Biochemist: The target is immunity protein 7 of a polymorphic toxin system: MYQYHGWAVVIEGTGDEAGNGGKVNIYEKVKKYIEDLQPNVDVLDMKAINGQYHLWMTGLWNREPSSKFSPAEIMNNIGIIAPGSYGMLYVFNNEHPKHSNEFKVYVLARGNVEEKNDPFLSPLIPVVADDSDI

The starting design is a 68-residue minibinder: HPRLFELRQDRLRALYRELFALGEALDALGDDDVAGRAAVEARLEEVDEQIARAIRGEDDEYLINANQ

This is the structural model for those sequences.
Amino acid sequence: MYQYHGWAVVIEGTGDEAGNGGKVNIYEKVKKYIEDLQPNVDVLDMKAINGQYHLWMTGLWNREPSSKFSPAEIMNNIGIIAPGSYGMLYVFNNEHPKHSNEFKVYVLARGNVEEKNDPFLSPLIPVVADDSDI
Amino acid sequence: HPRLFELRQDRLRALYRELFALGEALDALGDDDVAGRAAVEARLEEVDEQIARAIRGEDDEYLINANQ
């Protein structure tokens, strides 16, 4: 079982560090990127809400997907395309060699993704789910 | 390959950095610089294609071999 839940606020880079790309529309690049993936994933979408772009992803697979459909890699690519973005991704993989009963948290901030331990919902069993539910 | 994810991310960072710089270069060119604009637009198209190939994993073998 491989499940994930994630969200991001998609923001282009600012100032001298990232540049805003001039004539390049960063939001159209993110939109094109996720549209190419949408047929192969459960939920990956982006909407303009009050002039701000919100992205969400969620899915449930029998096992970990290939790398280009990996939610962590998708979150990384969003940060590369849109360096001002921030968000969060929770991943649970019961087949993971070392983390089979815990969520891994990926934090997107300032265009970078950082993996963290989950202090809220881990361990899944017995804290969140009963053994009999599995 | 244990480094493939990192290599792909480094490649994409470089490509998007170039894409952004080309977008700024195009903004800086005057309307009368036809040759300059055409050169930048041609490179933008090349970089867009390189990004698409990298995302599809078509560069993966070359990334691994170039970093051995």

Where do they meet?

Structural biologist: Every structure and effect described here is computed, not measured. The binder's first helix runs from the target's polar E73 and N76, across its hydrophobic I80, I81 and I26, to its loop around K23. The second helix reaches target K29 and Y33. Each mutant is made from, and compared with, the best design so far, the incumbent.

Biochemist: What does D27N do in the binder's first helix?

Structural biologist: It is expected to reduce affinity. D27 rests against target G22 and K23, and the mutant cannot be placed reliably. Asparagine keeps the size but drops the charge, so attraction to that lysine may matter.

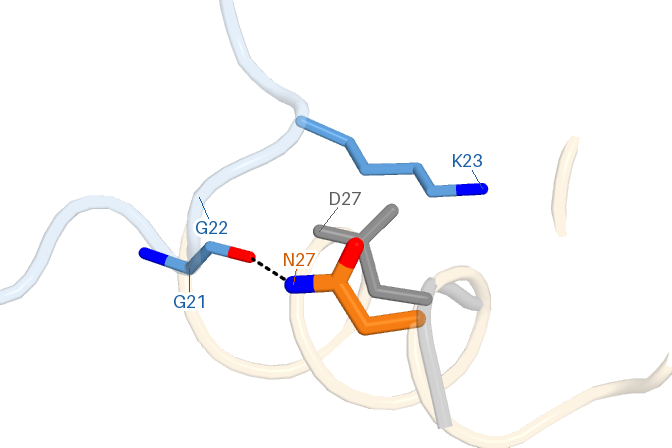
D27N near target G22 and K23, with the old side chain gray, the new one orange and target residues blue. In every panel, a dashed line is a polar contact in that particular model; the text counts only contacts that most of the models share.

Biochemist: And L19H/F20S, in the same helix?

Structural biologist: Predicted affinity falls. L19 touches target V24, while F20 meets target G21 and I26. The mutant's pose is uncertain; polar replacements probably sacrifice hydrophobic packing, though neither swap can be singled out.

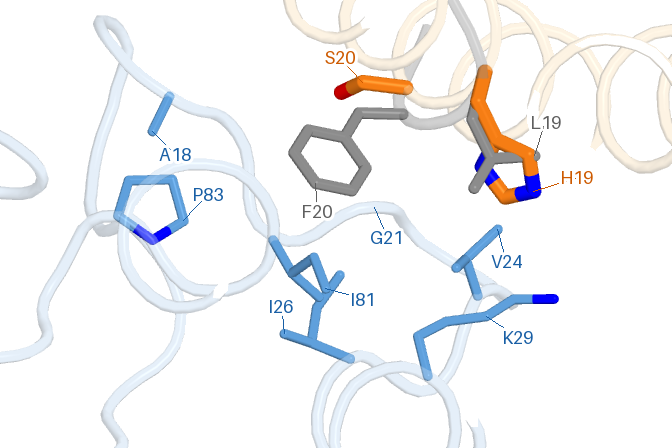
L19H/F20S laid onto the incumbent's pose, near target V24 and I26.

Biochemist: What about E24R/I55V, one swap in each helix?

Structural biologist: This pair is expected to enhance affinity and becomes the incumbent. E24 only grazes the target loop, whereas R24 lies against target D16 and hydrogen-bonds to its backbone. V55 retains the contact with target Y33. Binder F20 trades target G21 for E17 and V24, and binder D27 leaves target K23. Arginine plausibly suits this acidic loop, but the swaps are not tested apart.

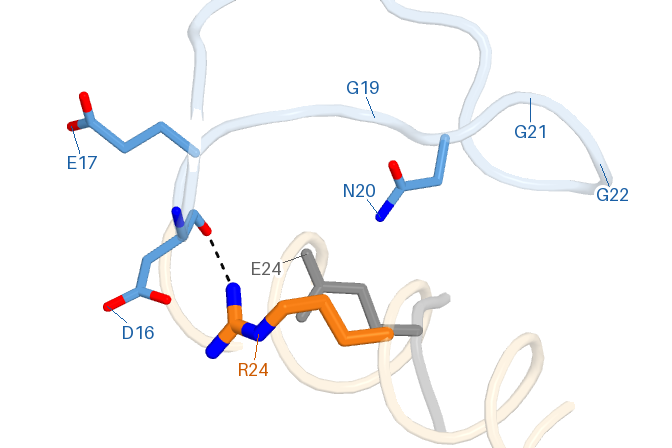
E24R beside target D16, E17 and N20.

Biochemist: How does L19R fare?

Structural biologist: A large reduction in affinity is expected. L19 sits against target V24 and K29. No dependable pose emerges for arginine, which might disrupt that packing and repel the lysine.

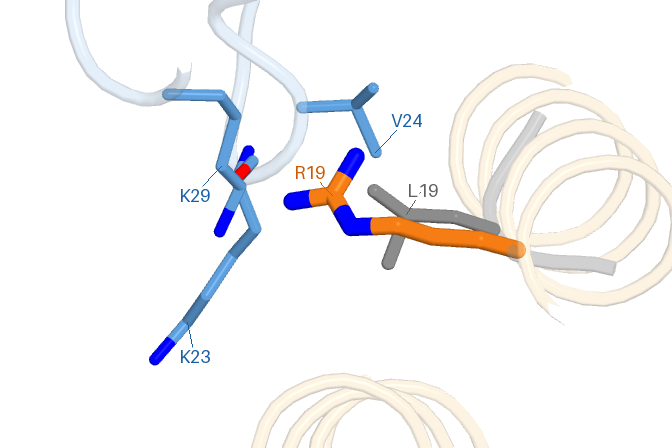
L19R laid onto the incumbent's pose, near target K23, V24 and K29.

Biochemist: And Q9Y/F20H?

Structural biologist: Modelled affinity drops sharply. In the incumbent's first helix, Q9 hydrogen-bonds to target N76, and F20 nestles among target E17, G19, V24, I26 and P83. Either site could suffer, but the new contacts are unresolved.

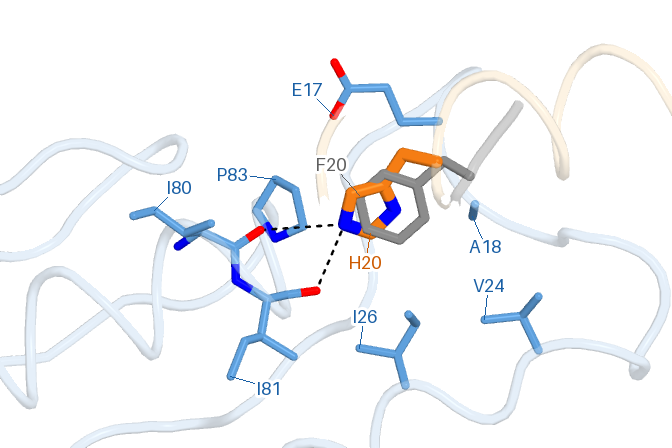
F20H among target E17, V24, I26 and P83.

Biochemist: What happens with Y16L/R24N?

Structural biologist: It is expected to reduce affinity greatly. Y16, midway along the first helix, covers target I80 and I81, while R24 reaches target D16. Shorter side chains might fall short of both, although there is no trustworthy pose to check.

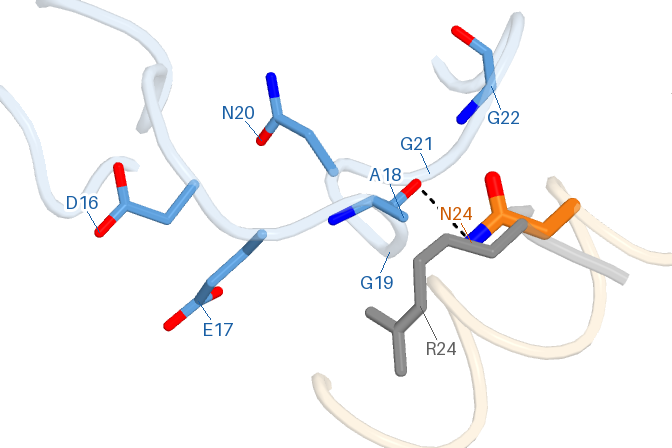
R24N beside target D16, E17 and N20.

Biochemist: And L19D/F20T?

Structural biologist: Computed affinity falls steeply, and the binder's placement is unclear. L19 and F20 both contact target V24, so two smaller, polar residues probably leave that hydrophobic surface poorly covered.

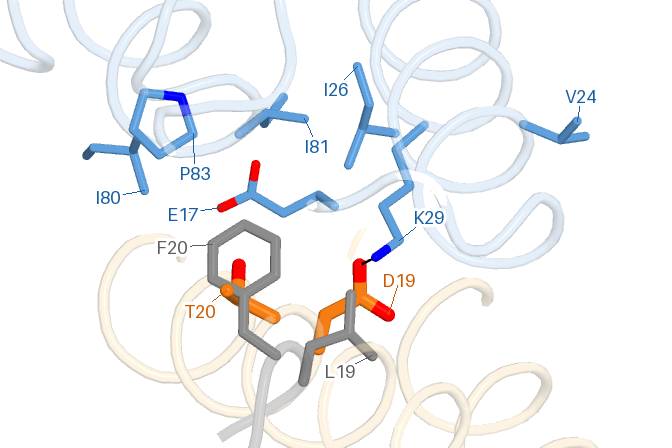
L19D/F20T near target V24, I26 and K29.

Biochemist: What does Y16L do alone?

Structural biologist: It suffices for a large predicted loss of affinity, even with R24 intact. No firm pose results. Leucine is hydrophobic too, which suggests that target I80 and I81 favor tyrosine's broad ring or longer reach.

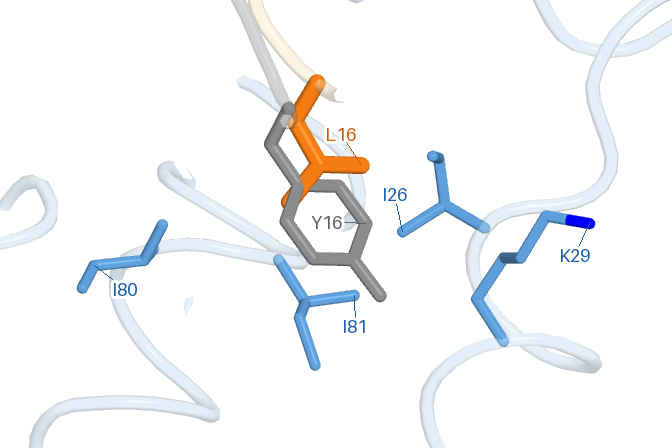
Y16L beside target I80 and I81.

Biochemist: What about L12E, a turn earlier?

Structural biologist: That swap is expected to reduce affinity severely. L12 only brushes target N77 and I80, and the mutant has no reliable placement, so contacts do not explain the size of the effect. Partly burying a charge may be the cost.

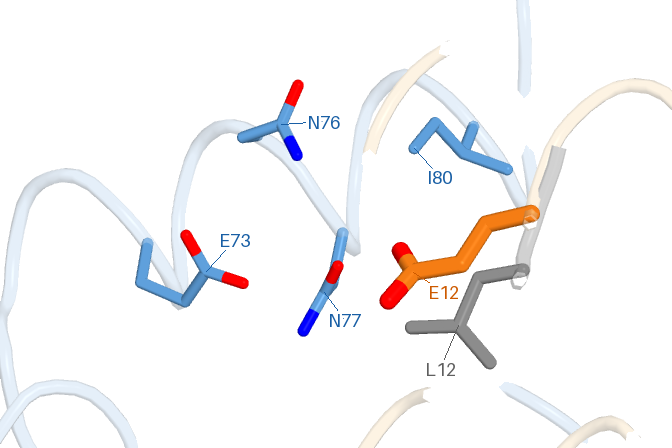
L12E near target E73, N77 and I80.

Biochemist: And L44E, in the second helix?

Structural biologist: Lower affinity is expected. L44 makes just a glancing contact with target V24, and glutamate's position is uncertain. The contacts explain little; perhaps leucine helps hold the binder's helices together.

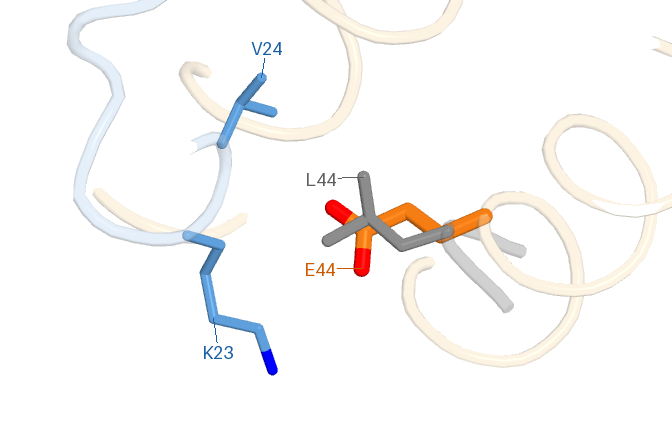
L44E near target K23 and V24.

Biochemist: How does Y16Q compare?

Structural biologist: Its predicted affinity is far below the incumbent's, with no settled pose. Like leucine, glutamine lacks a ring to spread over target I80 and I81, which may explain both results.

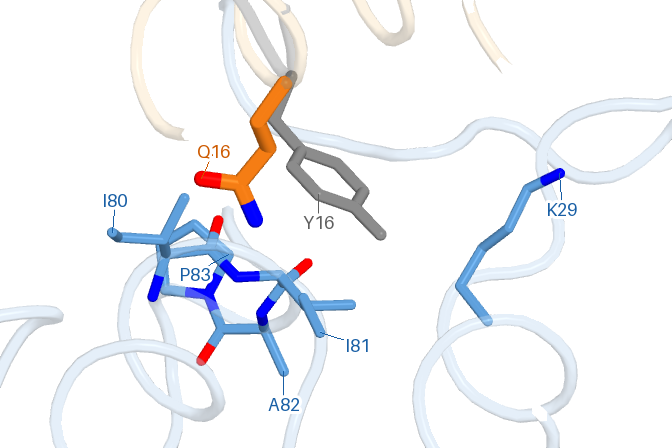
Y16Q laid onto the incumbent's pose, beside target I80 and I81.

Biochemist: And R8Y/Q9W, early in the first helix?

Structural biologist: Together they are expected to reduce affinity substantially. R8 forms a salt bridge with target E73 and a hydrogen bond with target S67, while Q9 bonds to target N76. The new arrangement is undetermined, but tyrosine cannot supply that charge, and bulky rings may fit this polar patch poorly.

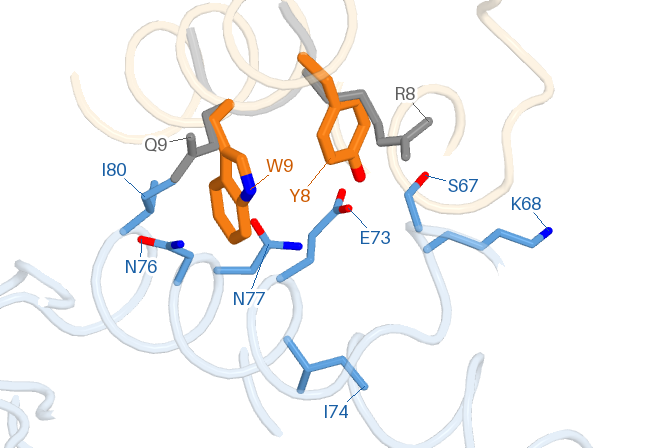
R8Y/Q9W laid onto the incumbent's pose, near target S67, E73 and N76.

Biochemist: What about F20T by itself?

Structural biologist: Affinity is expected to decline. The pose is doubtful, but threonine is probably too small to span target V24, I26 and P83 as phenylalanine does. The loss is milder than with L19D/F20T, suggesting that L19D adds its own cost.

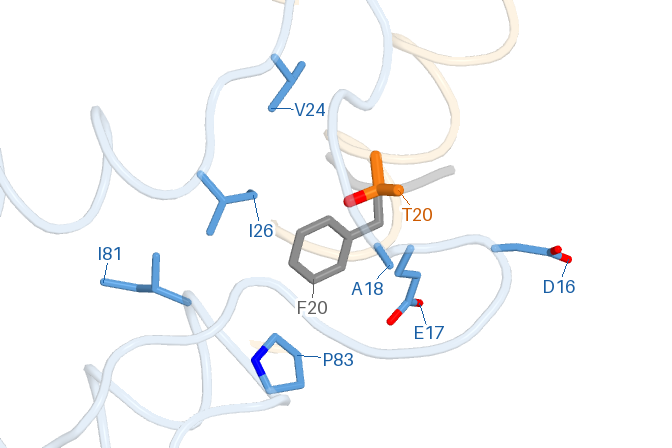
F20T among target V24, I26 and P83.

Biochemist: And F5S, near the binder's N terminus?

Structural biologist: It is expected to enhance affinity greatly, and joins E24R/I55V in the incumbent. F5 leans on target E73 and N76, whereas serine hydrogen-bonds to that glutamate. Binder R8, Q9 and L12 also gain contacts with target K68, E73 and N77, respectively. A small hydroxyl side chain seems to suit this polar surface and may let the helix settle closer.

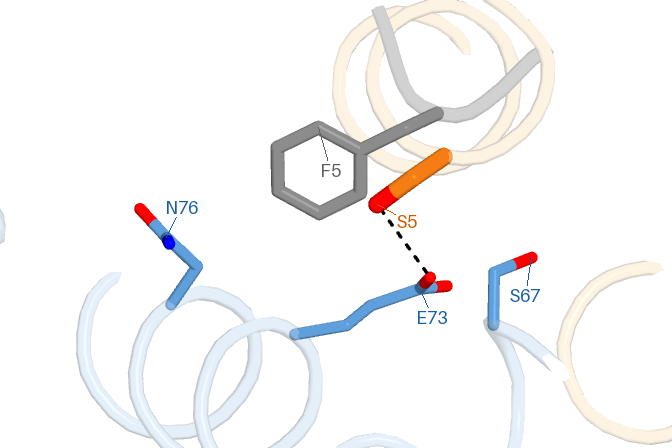
F5S beside target S67, E73 and N76.

Biochemist: What does L26W do, toward that helix's other end?

Structural biologist: Predicted affinity rises, making this mutant the incumbent. Both side chains lie against target K23, but tryptophan may offer the lysine a broader face. The backbone of binder G23 gains a hydrogen bond to target N20, and binder Q9 and L19 pick up target I80 and K29. Binder R37 is no longer close to target K23, possibly easing repulsion. In exchange, binder L12 and Y16 lose touch with target N77 and K29.

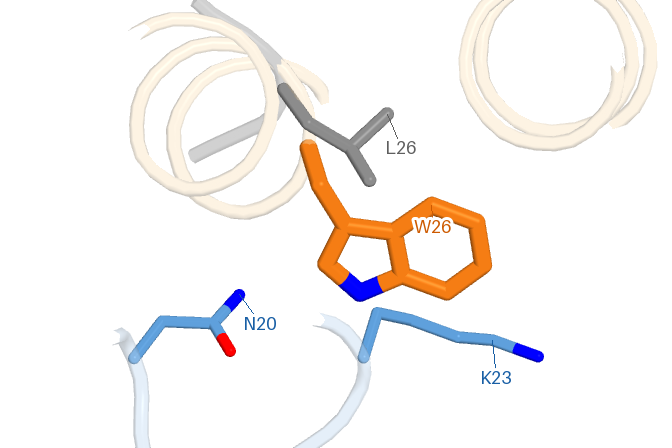
L26W beside target N20 and K23.

Biochemist: And S5E/R24M?

Structural biologist: A steep reduction in affinity is expected. E5 touches target S67 but replaces the hydrogen bond to target E73 with a nearby like charge. M24 makes no lasting contact, giving up arginine's hydrogen bond and salt bridge to target D16. Binder G23 and D27 also lose their hydrogen bonds to target N20. Either swap could contribute.

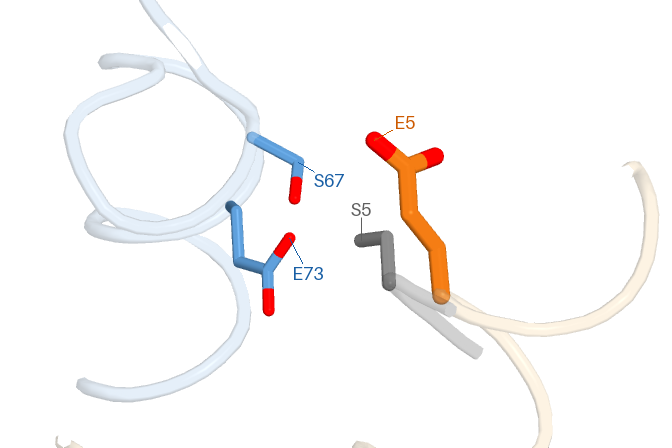
S5E beside target S67 and E73.

Biochemist: How about F20Y/D27E?

Structural biologist: The pair is expected to reduce affinity. F20 contacts target D16, E17 and I26; tyrosine exchanges the first for target V24 and hydrogen-bonds to the backbone of target I81. Meanwhile, E27 merely skims target N20, to which D27 hydrogen-bonds. That loss may outweigh the new bond, but neither swap is isolated.

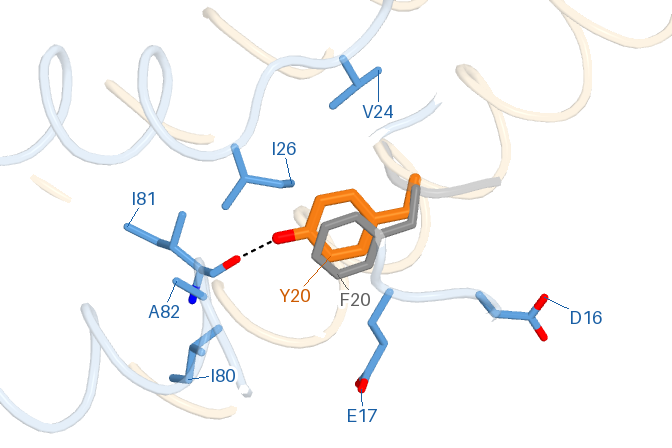
F20Y among target E17, V24, I26 and I81.

Biochemist: And F20D/V34R?

Structural biologist: Modelled affinity is much lower. D20 keeps none of phenylalanine's contacts, and second-helix position 34 has no stable target partner before or after. Binder L44 gains target K23, but binder G23 and R24 lose their hydrogen bonds to target N20 and D16. The acidic loop may repel aspartate, though V34R could also play a part.

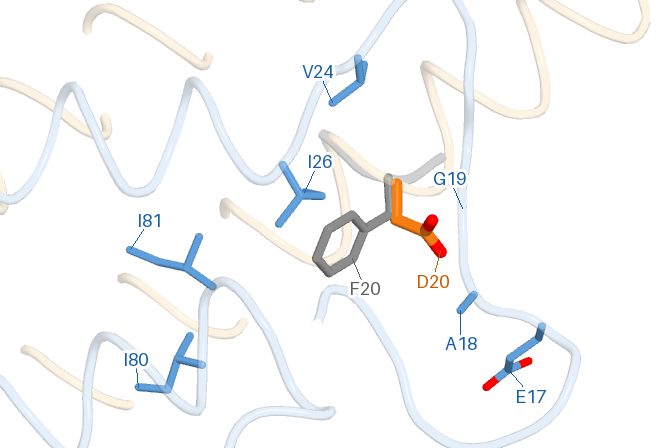
F20D near target E17, V24 and I26.

Biochemist: Which design comes out best overall?

Structural biologist: The one carrying F5S/E24R/L26W/I55V, with a confidently modelled interface and far higher expected affinity than the start: HPRLSELRQDRLRALYRELFALGRAWDALGDDDVAGRAAVEARLEEVDEQIARAVRGEDDEYLINANQ

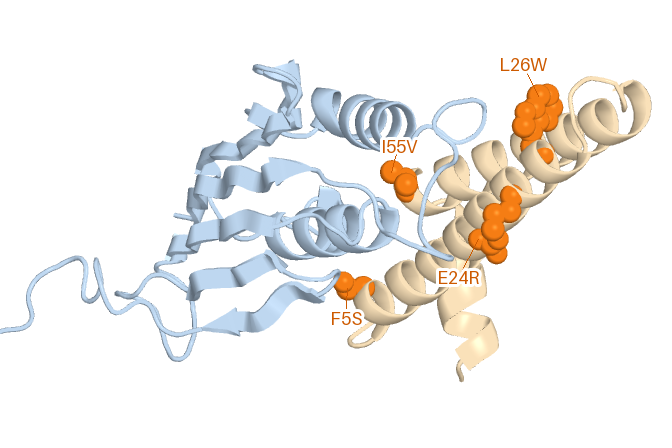
The final complex, with the target pale blue, the binder pale orange and the F5S/E24R/L26W/I55V side chains as orange spheres.

Biochemist: So what does this target want from a binder?

Structural biologist: The predictions favor a hydrophobic center with polar flanks. In the center, they favor aromatic Y16 over target I80 and I81, aliphatic L19 against target V24, and the F20 ring against target I26. On one flank, target E73 suits a small hydrogen-bond donor at binder position 5 and a positive R8, with Q9 alongside. On the other, the target loop suits positive R24 at its D16, broad W26 at its K23 and short, acidic D27 at its N20.

The second helix adds salt bridges from E41 and D48 to target K23 and K29, neither probed by a swap, and sets V55 against target Y33 and L37. The predictions argue against removing the rings at binder positions 16 and 20, putting charges in place of leucines 12, 19 or 44, and, less certainly, pointing acidic side chains at target E73, D16 or E17.